# Nanobody variants against a DUF2241 domain-containing protein

The target was a DUF2241 domain-containing protein.

Target sequence: MSGVTDLQTLLATLEPKLLQGEFVFAAAPPDSMEACILLKPLGVFAEAEGLTVILPTDVGAKTGWPLSSPCRCISMTVHSSLEAVGLTAAMAGALAAQGISANVIAGYYHDHIFVPAKDAERAIATLRALAQDAAATR

Starting nanobody, numbered sequentially along the chain: QLQLVESGGGLVQAGGSMRLSCAASGFADNYLIGWHRQAPGKQRELVAKIFPDATIYDDSVKGRFTISRDNTKNTVYLQMNSLKVEDTAVYYCAARDVSRRSAAAYWGQGTQVTVSS

Modelled complex:
Amino acid sequence: MSGVTDLQTLLATLEPKLLQGEFVFAAAPPDSMEACILLKPLGVFAEAEGLTVILPTDVGAKTGWPLSSPCRCISMTVHSSLEAVGLTAAMAGALAAQGISANVIAGYYHDHIFVPAKDAERAIATLRALAQDAAATR
Amino acid sequence: QLQLVESGGGLVQAGGSMRLSCAASGFADNYLIGWHRQAPGKQRELVAKIFPDATIYDDSVKGRFTISRDNTKNTVYLQMNSLKVEDTAVYYCAARDVSRRSAAAYWGQGTQVTVSS
């Protein structure tokens, strides 16, 4: 059971899916968790400065909170372990080689990658190519 | 300093409808706003909340009550349909600024709703 063998298998079975909808990362005040939860966000992450909240663009635009540029979400349908070694680096590296910014969230069930909305089609093509290359090289 | 004034309460027969209003001296989109009620001898309980357009309701009023807001009028409404005697209470509007850490809630003075059988 080696990290190299597990990584090759994870990459070869990577199945990226571009989710419908557009999202933003919003900056909410630290005492606003009740308001965040009411909006049914994709995620909330507590930071020293406040709460990072992932919301549909139209929902985020109505909050009055500072927002990121619009993003799209690519979900890897393969179930990954939070303990997997190298998977995040391989995906982020492939996107970086194409000049694409990536925000990776390793969920309990799946990995999710947020990319600028303008780069979404190039990003999913890049991840599919990564999977194809891994399958071809074993 | 936010001031809240409730209106629209009164006497209504069971099965009837009533609309409460909560006028504010100034709302911003960053206020979490809600309606609460207190029946005689009971603790104050949540009825509905809104922020900015997302809503949540207590199970006892789902399907009968609707909270809404009109920012051009600085007003939040509670439309109450199919009223029951159990809805008899003083209804309070509350608002909290969720753009600021540790913001205190503002409360109105309340409006009486009495539902007769």

All structures and binding effects described here were computed, and experiments would be needed to confirm them.

## R to E at position 101

With R changed to E at binder position 101, affinity was estimated to be higher than that of the starting design. This CDR3 residue rested against target P30 both before and after, so the contacts did not explain the gain. The charge reversal may have improved the loop's electrostatics. The mutant became the incumbent, the design on which further changes were made.

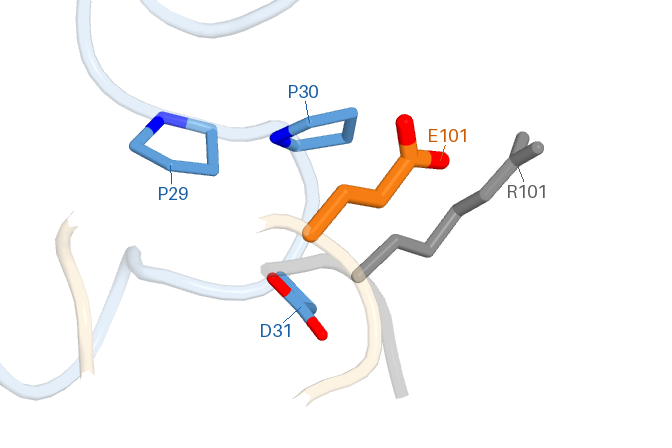
R to E at position 101 beside target P29, P30 and D31, with the old side chain in gray, the new one in orange and target residues in blue. The close-ups each come from a single predicted structure, whose polar contacts are dashed; the text goes by what most predictions agree on, which may be fewer bonds.

## D to T at position 53 and V to T at position 98

The mutant with threonine at both 53 and 98 looked like a large step backward in the predictions. In the incumbent, D53 of CDR2 formed a salt bridge with target K62, while V98 of CDR3 touched target A35 and made a backbone hydrogen bond to target W65.

The mutant could not be placed reliably on the target. Removing the charge at 53 or putting a hydroxyl in place of a methyl at 98 could each have hurt, but their effects could not be separated. Neither change was kept.

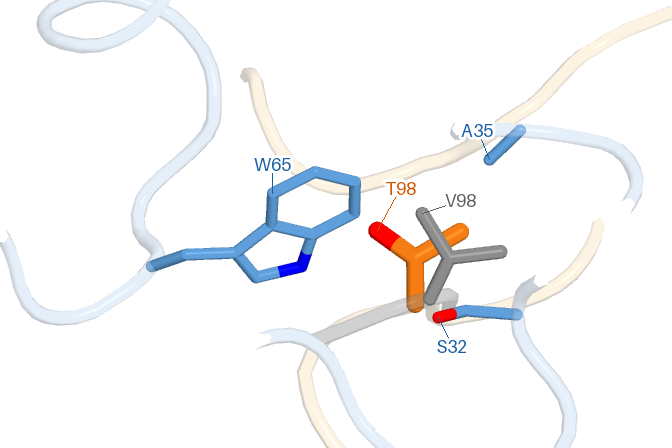
V to T at position 98, overlaid on the incumbent's pose, with target S32, A35 and W65.

## P to E at position 52 and R to H at position 96

Carrying E at 52 and H at 96, the binder was predicted to interact far more weakly than the incumbent. Binder P52 in CDR2 had lain against target K62, and R96 in CDR3 had donated a hydrogen bond to the backbone of target D31.

No trustworthy complex emerged. Histidine is shorter than arginine and mostly uncharged, so it may have fallen short of the target, while glutamate may have been too polar for a packing position. Both changes were dropped.

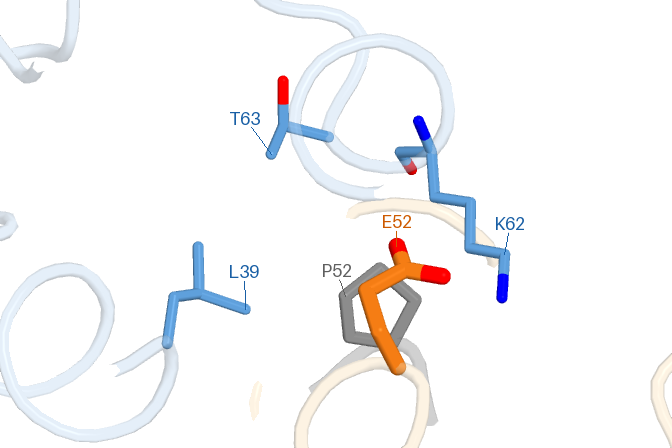
P to E at position 52, with target L39, K62 and T63.

## F to L at position 51

The computed affinity of the mutant with L at 51 came out far behind the incumbent's. The F51 ring in CDR2 had reached across target A35, L38, L39, T63 and W65, a largely hydrophobic surface. The mutant's binding geometry was uncertain. In this sequence background, the smaller leucine may have covered too little of that surface, and the incumbent kept F51.

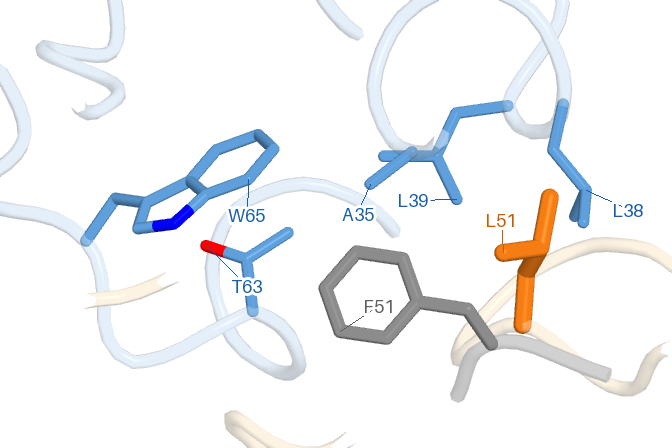
F to L at position 51, superimposed on the incumbent's pose, with target A35, L38, L39, T63 and W65.

## A to P at position 54

After A was changed to P at 54, the binder was expected to bind much more loosely. The alanine's methyl group in CDR2 had sat against L38 and L39 on a target helix, and the mutant had no convincing bound arrangement. Proline restricts the backbone and lacks an amide hydrogen, so it may have distorted the loop. A54 stayed.

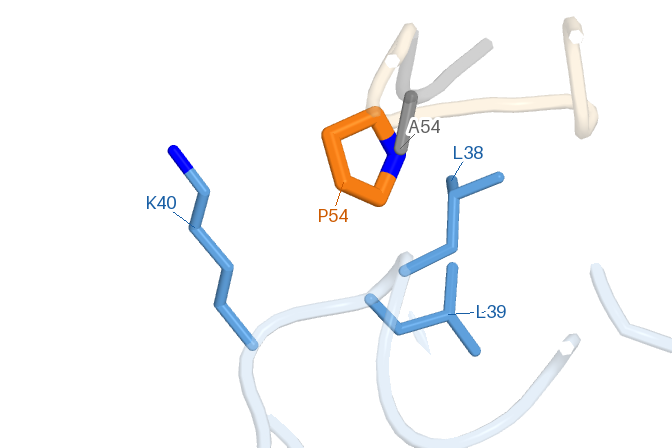
A to P at position 54, laid onto the incumbent's pose, with target L38, L39 and K40.

## P to I at position 52

The affinity of the mutant with I at 52 was estimated to be higher than the incumbent's. Proline had touched only target K62, whereas isoleucine reached both K62 and T63. Next door, binder F51 gave up its contacts with target L38 and T63.

A branched hydrocarbon can pack along the nonpolar stem of a lysine, and removing proline may also have let CDR2 settle into a better shape. I52 joined E101 in the incumbent.

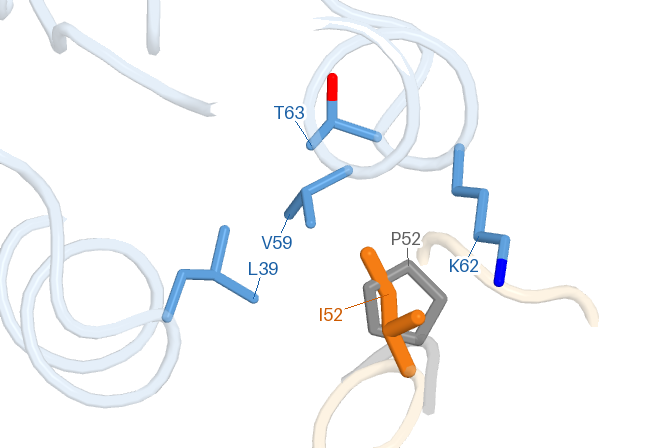
P to I at position 52, with target L39, V59, K62 and T63.

## F to L at position 51 and I to L at position 56

As modelled, the mutant with leucine at both 51 and 56 looked like a large improvement. F51 had contacted target A35, L39 and W65, and L51 traded W65 for L38. Farther along CDR2, I56 had leaned on target L38, which L56 only grazed. Binder N30, S99 and E101 gained contacts with target T63, G64 and P29, respectively, while the salt bridge from binder D53 to target K62 disappeared.

L51 alone had fared very badly when the binder still had P52 and I56, so its effect apparently depended on its neighbors. I52, L56 or both may have allowed it to seat against the target helix, although L56 was never tested alone and the credit could not be divided. Both changes were carried forward.

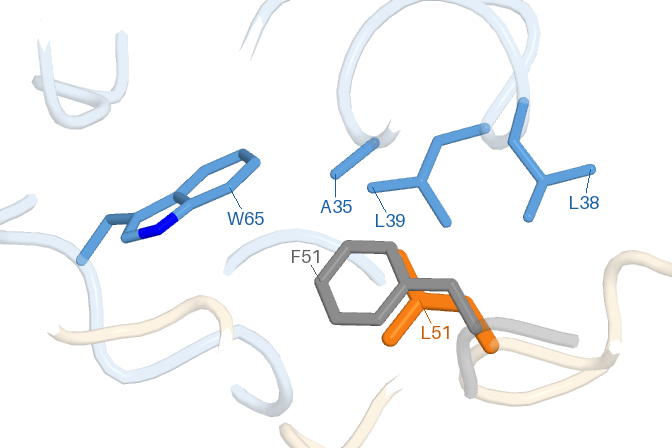
F to L at position 51, with target A35, L38, L39 and W65.

## A to S at position 28

With S replacing A at 28, the binder's predicted interaction about matched the incumbent's. Neither residue at this CDR1 position made a persistent contact with the target, so the added hydroxyl probably had nothing to engage. The change was not kept.

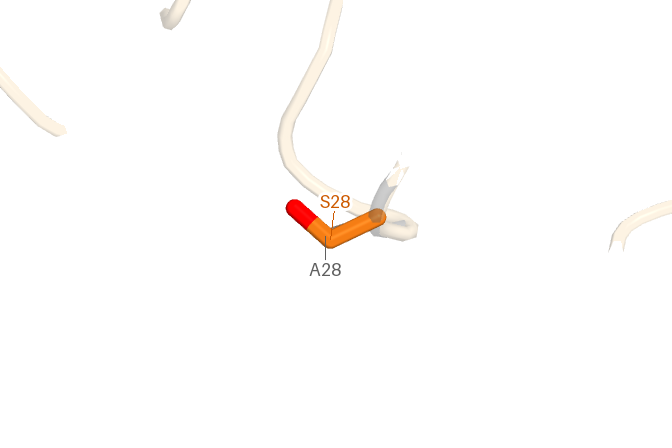
A to S at position 28, with no target residue near enough to be drawn.

## T to S at position 55

Set against the incumbent, the mutant with S at 55 came out about even in computed affinity. Both side chains at this CDR2 position merely brushed target L38, suggesting that threonine's methyl contributed little. Binder K49 picked up a packing contact with target E34 without evident benefit, and T55 remained.

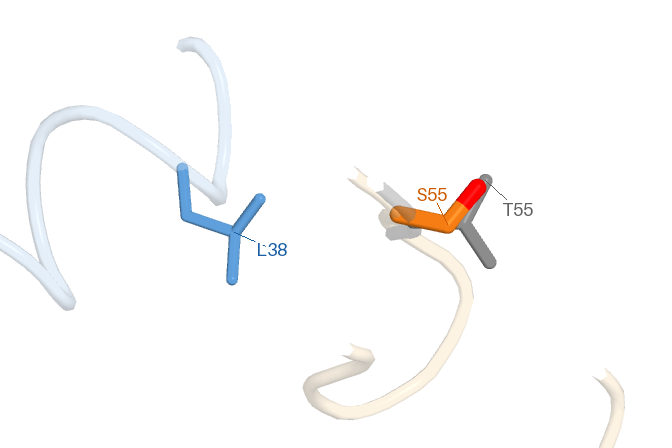
T to S at position 55, with target L38.

## D to W at position 29 and A to W at position 54

After tryptophan was placed at both 29 and 54, predicted binding was far looser. D29 in CDR1 had lain alongside target K62, and A54 against target L38 and L39. The mutant gave no dependable pose. An indole was plausibly too bulky for the space that alanine occupied, though the change at 29 could also have contributed. Both were discarded.

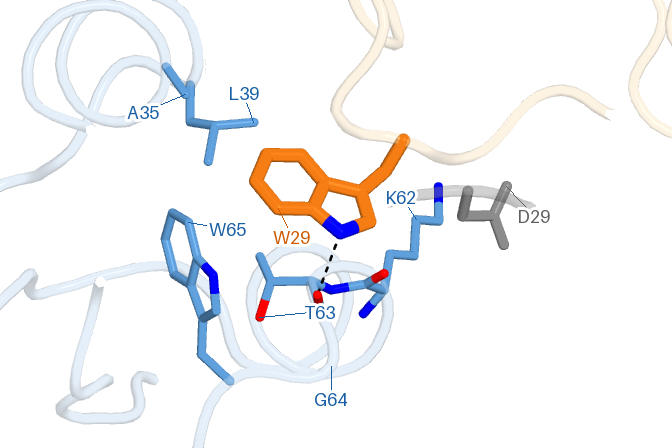
D to W at position 29, with target A35, L39, K62, T63, G64 and W65.

## N to D at position 30

The mutant with D at 30 had a lower estimated affinity than the incumbent. N30 in CDR1 had touched target T63 and shared a backbone-to-backbone hydrogen bond with target K62. Aspartate kept the T63 contact but lost the bond. Since the side chains are similar in size, the new charge may have nudged the backbone out of alignment. N30 was retained.

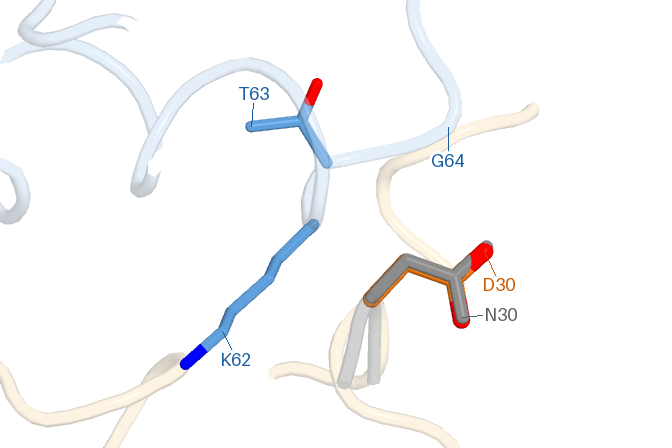
N to D at position 30, with target K62, T63 and G64.

## I to L at position 52 and L to F at position 56

The mutant with L at 52 and F at 56 looked like a step backward in predicted binding. In the incumbent, I52 by now contacted target L39, V59 and K62, and leucine lost V59. F56, like L56, only skimmed target L38.

Elsewhere, binder L32 gained a contact with target E34, but binder D29 and E101 parted from target K62 and P29, respectively, and binder S102 lost a hydrogen bond to target D31. Isoleucine's branching may have fitted better, although an effect of the ring at 56 could not be excluded. The incumbent stood.

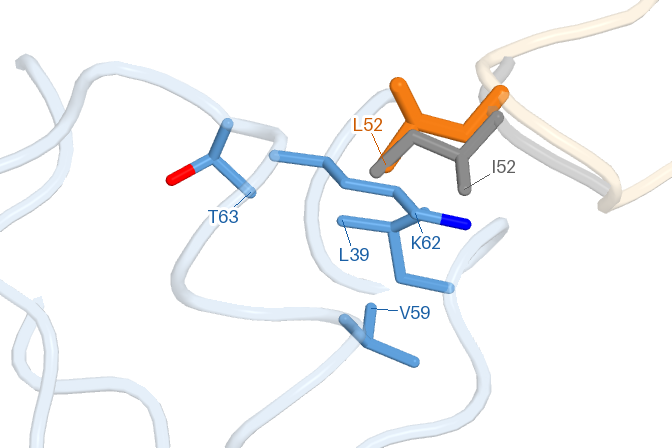
I to L at position 52, with target L39, V59, K62 and T63.

## I to P at position 52

With P restored at 52, the binder formed a far weaker modelled interaction than the incumbent. Isoleucine had spanned target L39, V59 and K62, whereas the proline mutant could not be positioned with confidence. This agreed with the earlier comparison of the two residues and suggested that isoleucine's reach or backbone freedom also mattered alongside L51 and L56. I52 stayed.

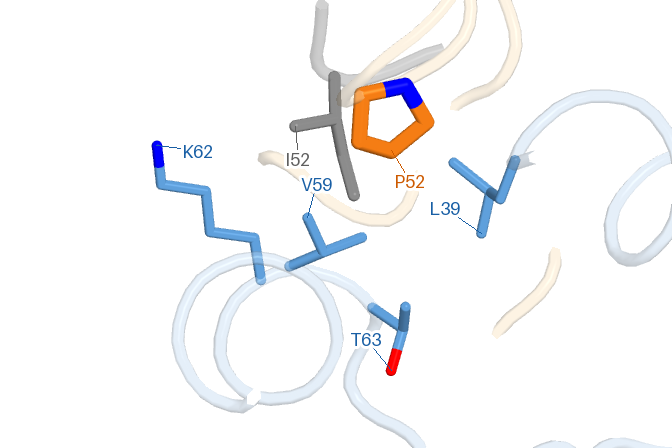
I to P at position 52, overlaid on the incumbent's pose, with target L39, V59, K62 and T63.

## V to K at position 98 and S to N at position 99

The computed affinity of the mutant with K at 98 and N at 99 came out roughly level with the incumbent's. K98 preserved valine's packing against target A35 and W65, probably through its hydrocarbon stem. It lost the backbone hydrogen bond to W65 but contacted target T63 and bonded to its backbone. S99 had touched target G64, while N99 touched target P29 and hydrogen-bonded to W65.

Binder L32 gained contacts with target E34 and L38, and binder D53 recovered its salt bridge to target K62. In exchange, binder D29, N30 and E101 lost their packing against target K62, T63 and P29, respectively. Gains and losses appeared to cancel, and neither change was adopted.

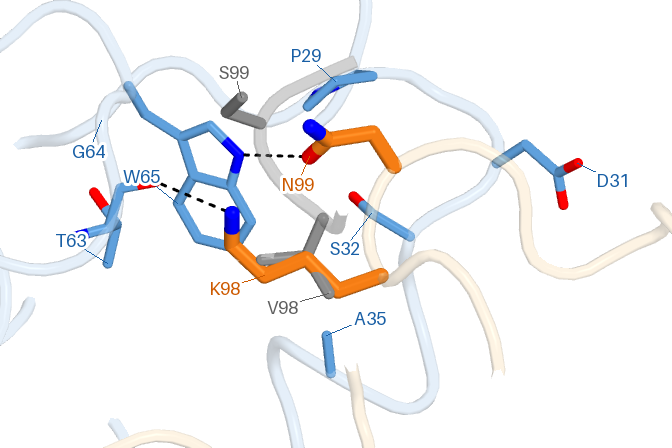
V to K at position 98 and S to N at position 99, with target P29, D31, S32, A35, T63, G64 and W65.

## A to G at position 54

After A was changed to G at 54, the binder was expected to hold the target much less tightly. Glycine removed the methyl that had met target L38 and L39, and no reliable bound structure was obtained. Lost packing, a floppier loop or both could have been responsible. Taken with the proline and tryptophan mutants, this suggested a narrow preference for alanine, which was kept.

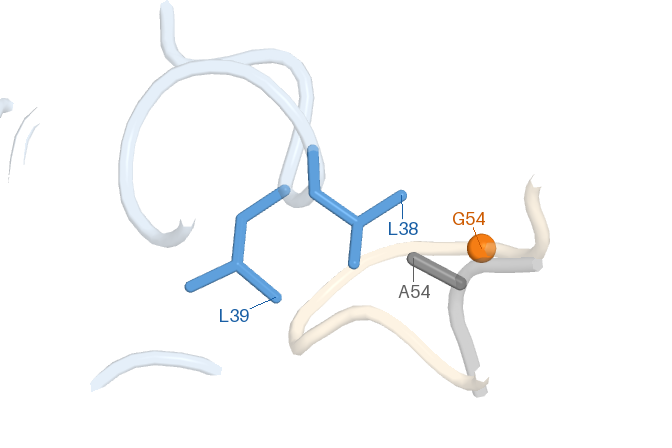
A to G at position 54, superimposed on the incumbent's pose, with target L38 and L39.

## N to Q at position 30

The affinity of the mutant with Q at 30 was estimated to be close to the incumbent's. Glutamine preserved both the backbone hydrogen bond with target K62 and the contact with target T63. A longer neutral amide was thus tolerated where aspartate had not been, implying that charge mattered more than length. The incumbent was unchanged.

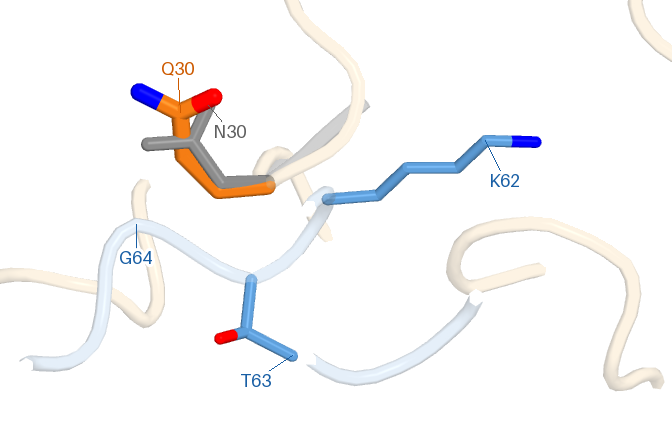
N to Q at position 30, with target K62, T63 and G64.

## The final design and what the target favored

The best design carried F to L at position 51, P to I at position 52, I to L at position 56 and R to E at position 101. It was predicted to bind far better than the start, and its interface was modelled with confidence.

Final sequence: QLQLVESGGGLVQAGGSMRLSCAASGFADNYLIGWHRQAPGKQRELVAKILIDATLYDDSVKGRFTISRDNTKNTVYLQMNSLKVEDTAVYYCAARDVSRESAAAYWGQGTQVTVSS

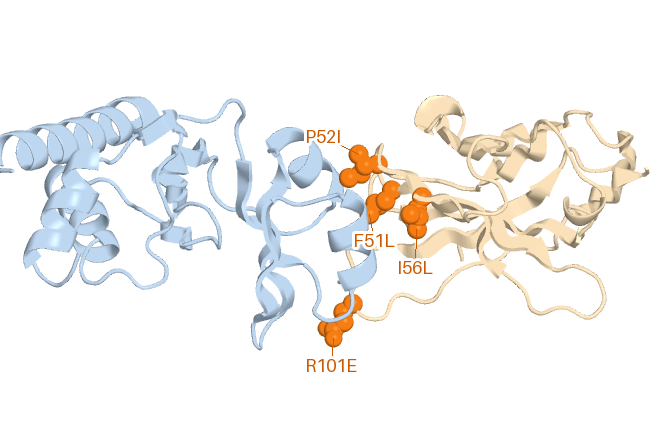
The final complex, with the target in pale blue, the binder in pale orange and side chains that differ from the start as orange spheres.

The predictions favored a closely fitted, nonpolar CDR2 against the target's helices. Binder L51 covered target A35, L38 and L39, the branched I52 reached target L39, V59 and K62, and the small A54 met target L38 and L39. Leucine at 51 was favored only in the company of I52 and L56.

Polar contacts surrounded this core. The positively charged binder K49 and R96 formed salt bridges with target E34, and binder S102 hydrogen-bonded to target D31. A neutral amide at binder position 30 maintained the backbone bond to target K62. In CDR3, a side chain with some hydrocarbon at 98 suited target A35 and W65, and glutamate was preferred over arginine at 101, beside target P29 and P30. Serine at binder position 28 or 55 made little difference, and the best design did without the salt bridge from D53.

The predictions argued against proline at binder position 52, proline or glycine at 54, and aspartate at 30. They also disfavored T53 with T98, E52 with H96, W29 with W54, and L52 with F56, each judged only as a pair.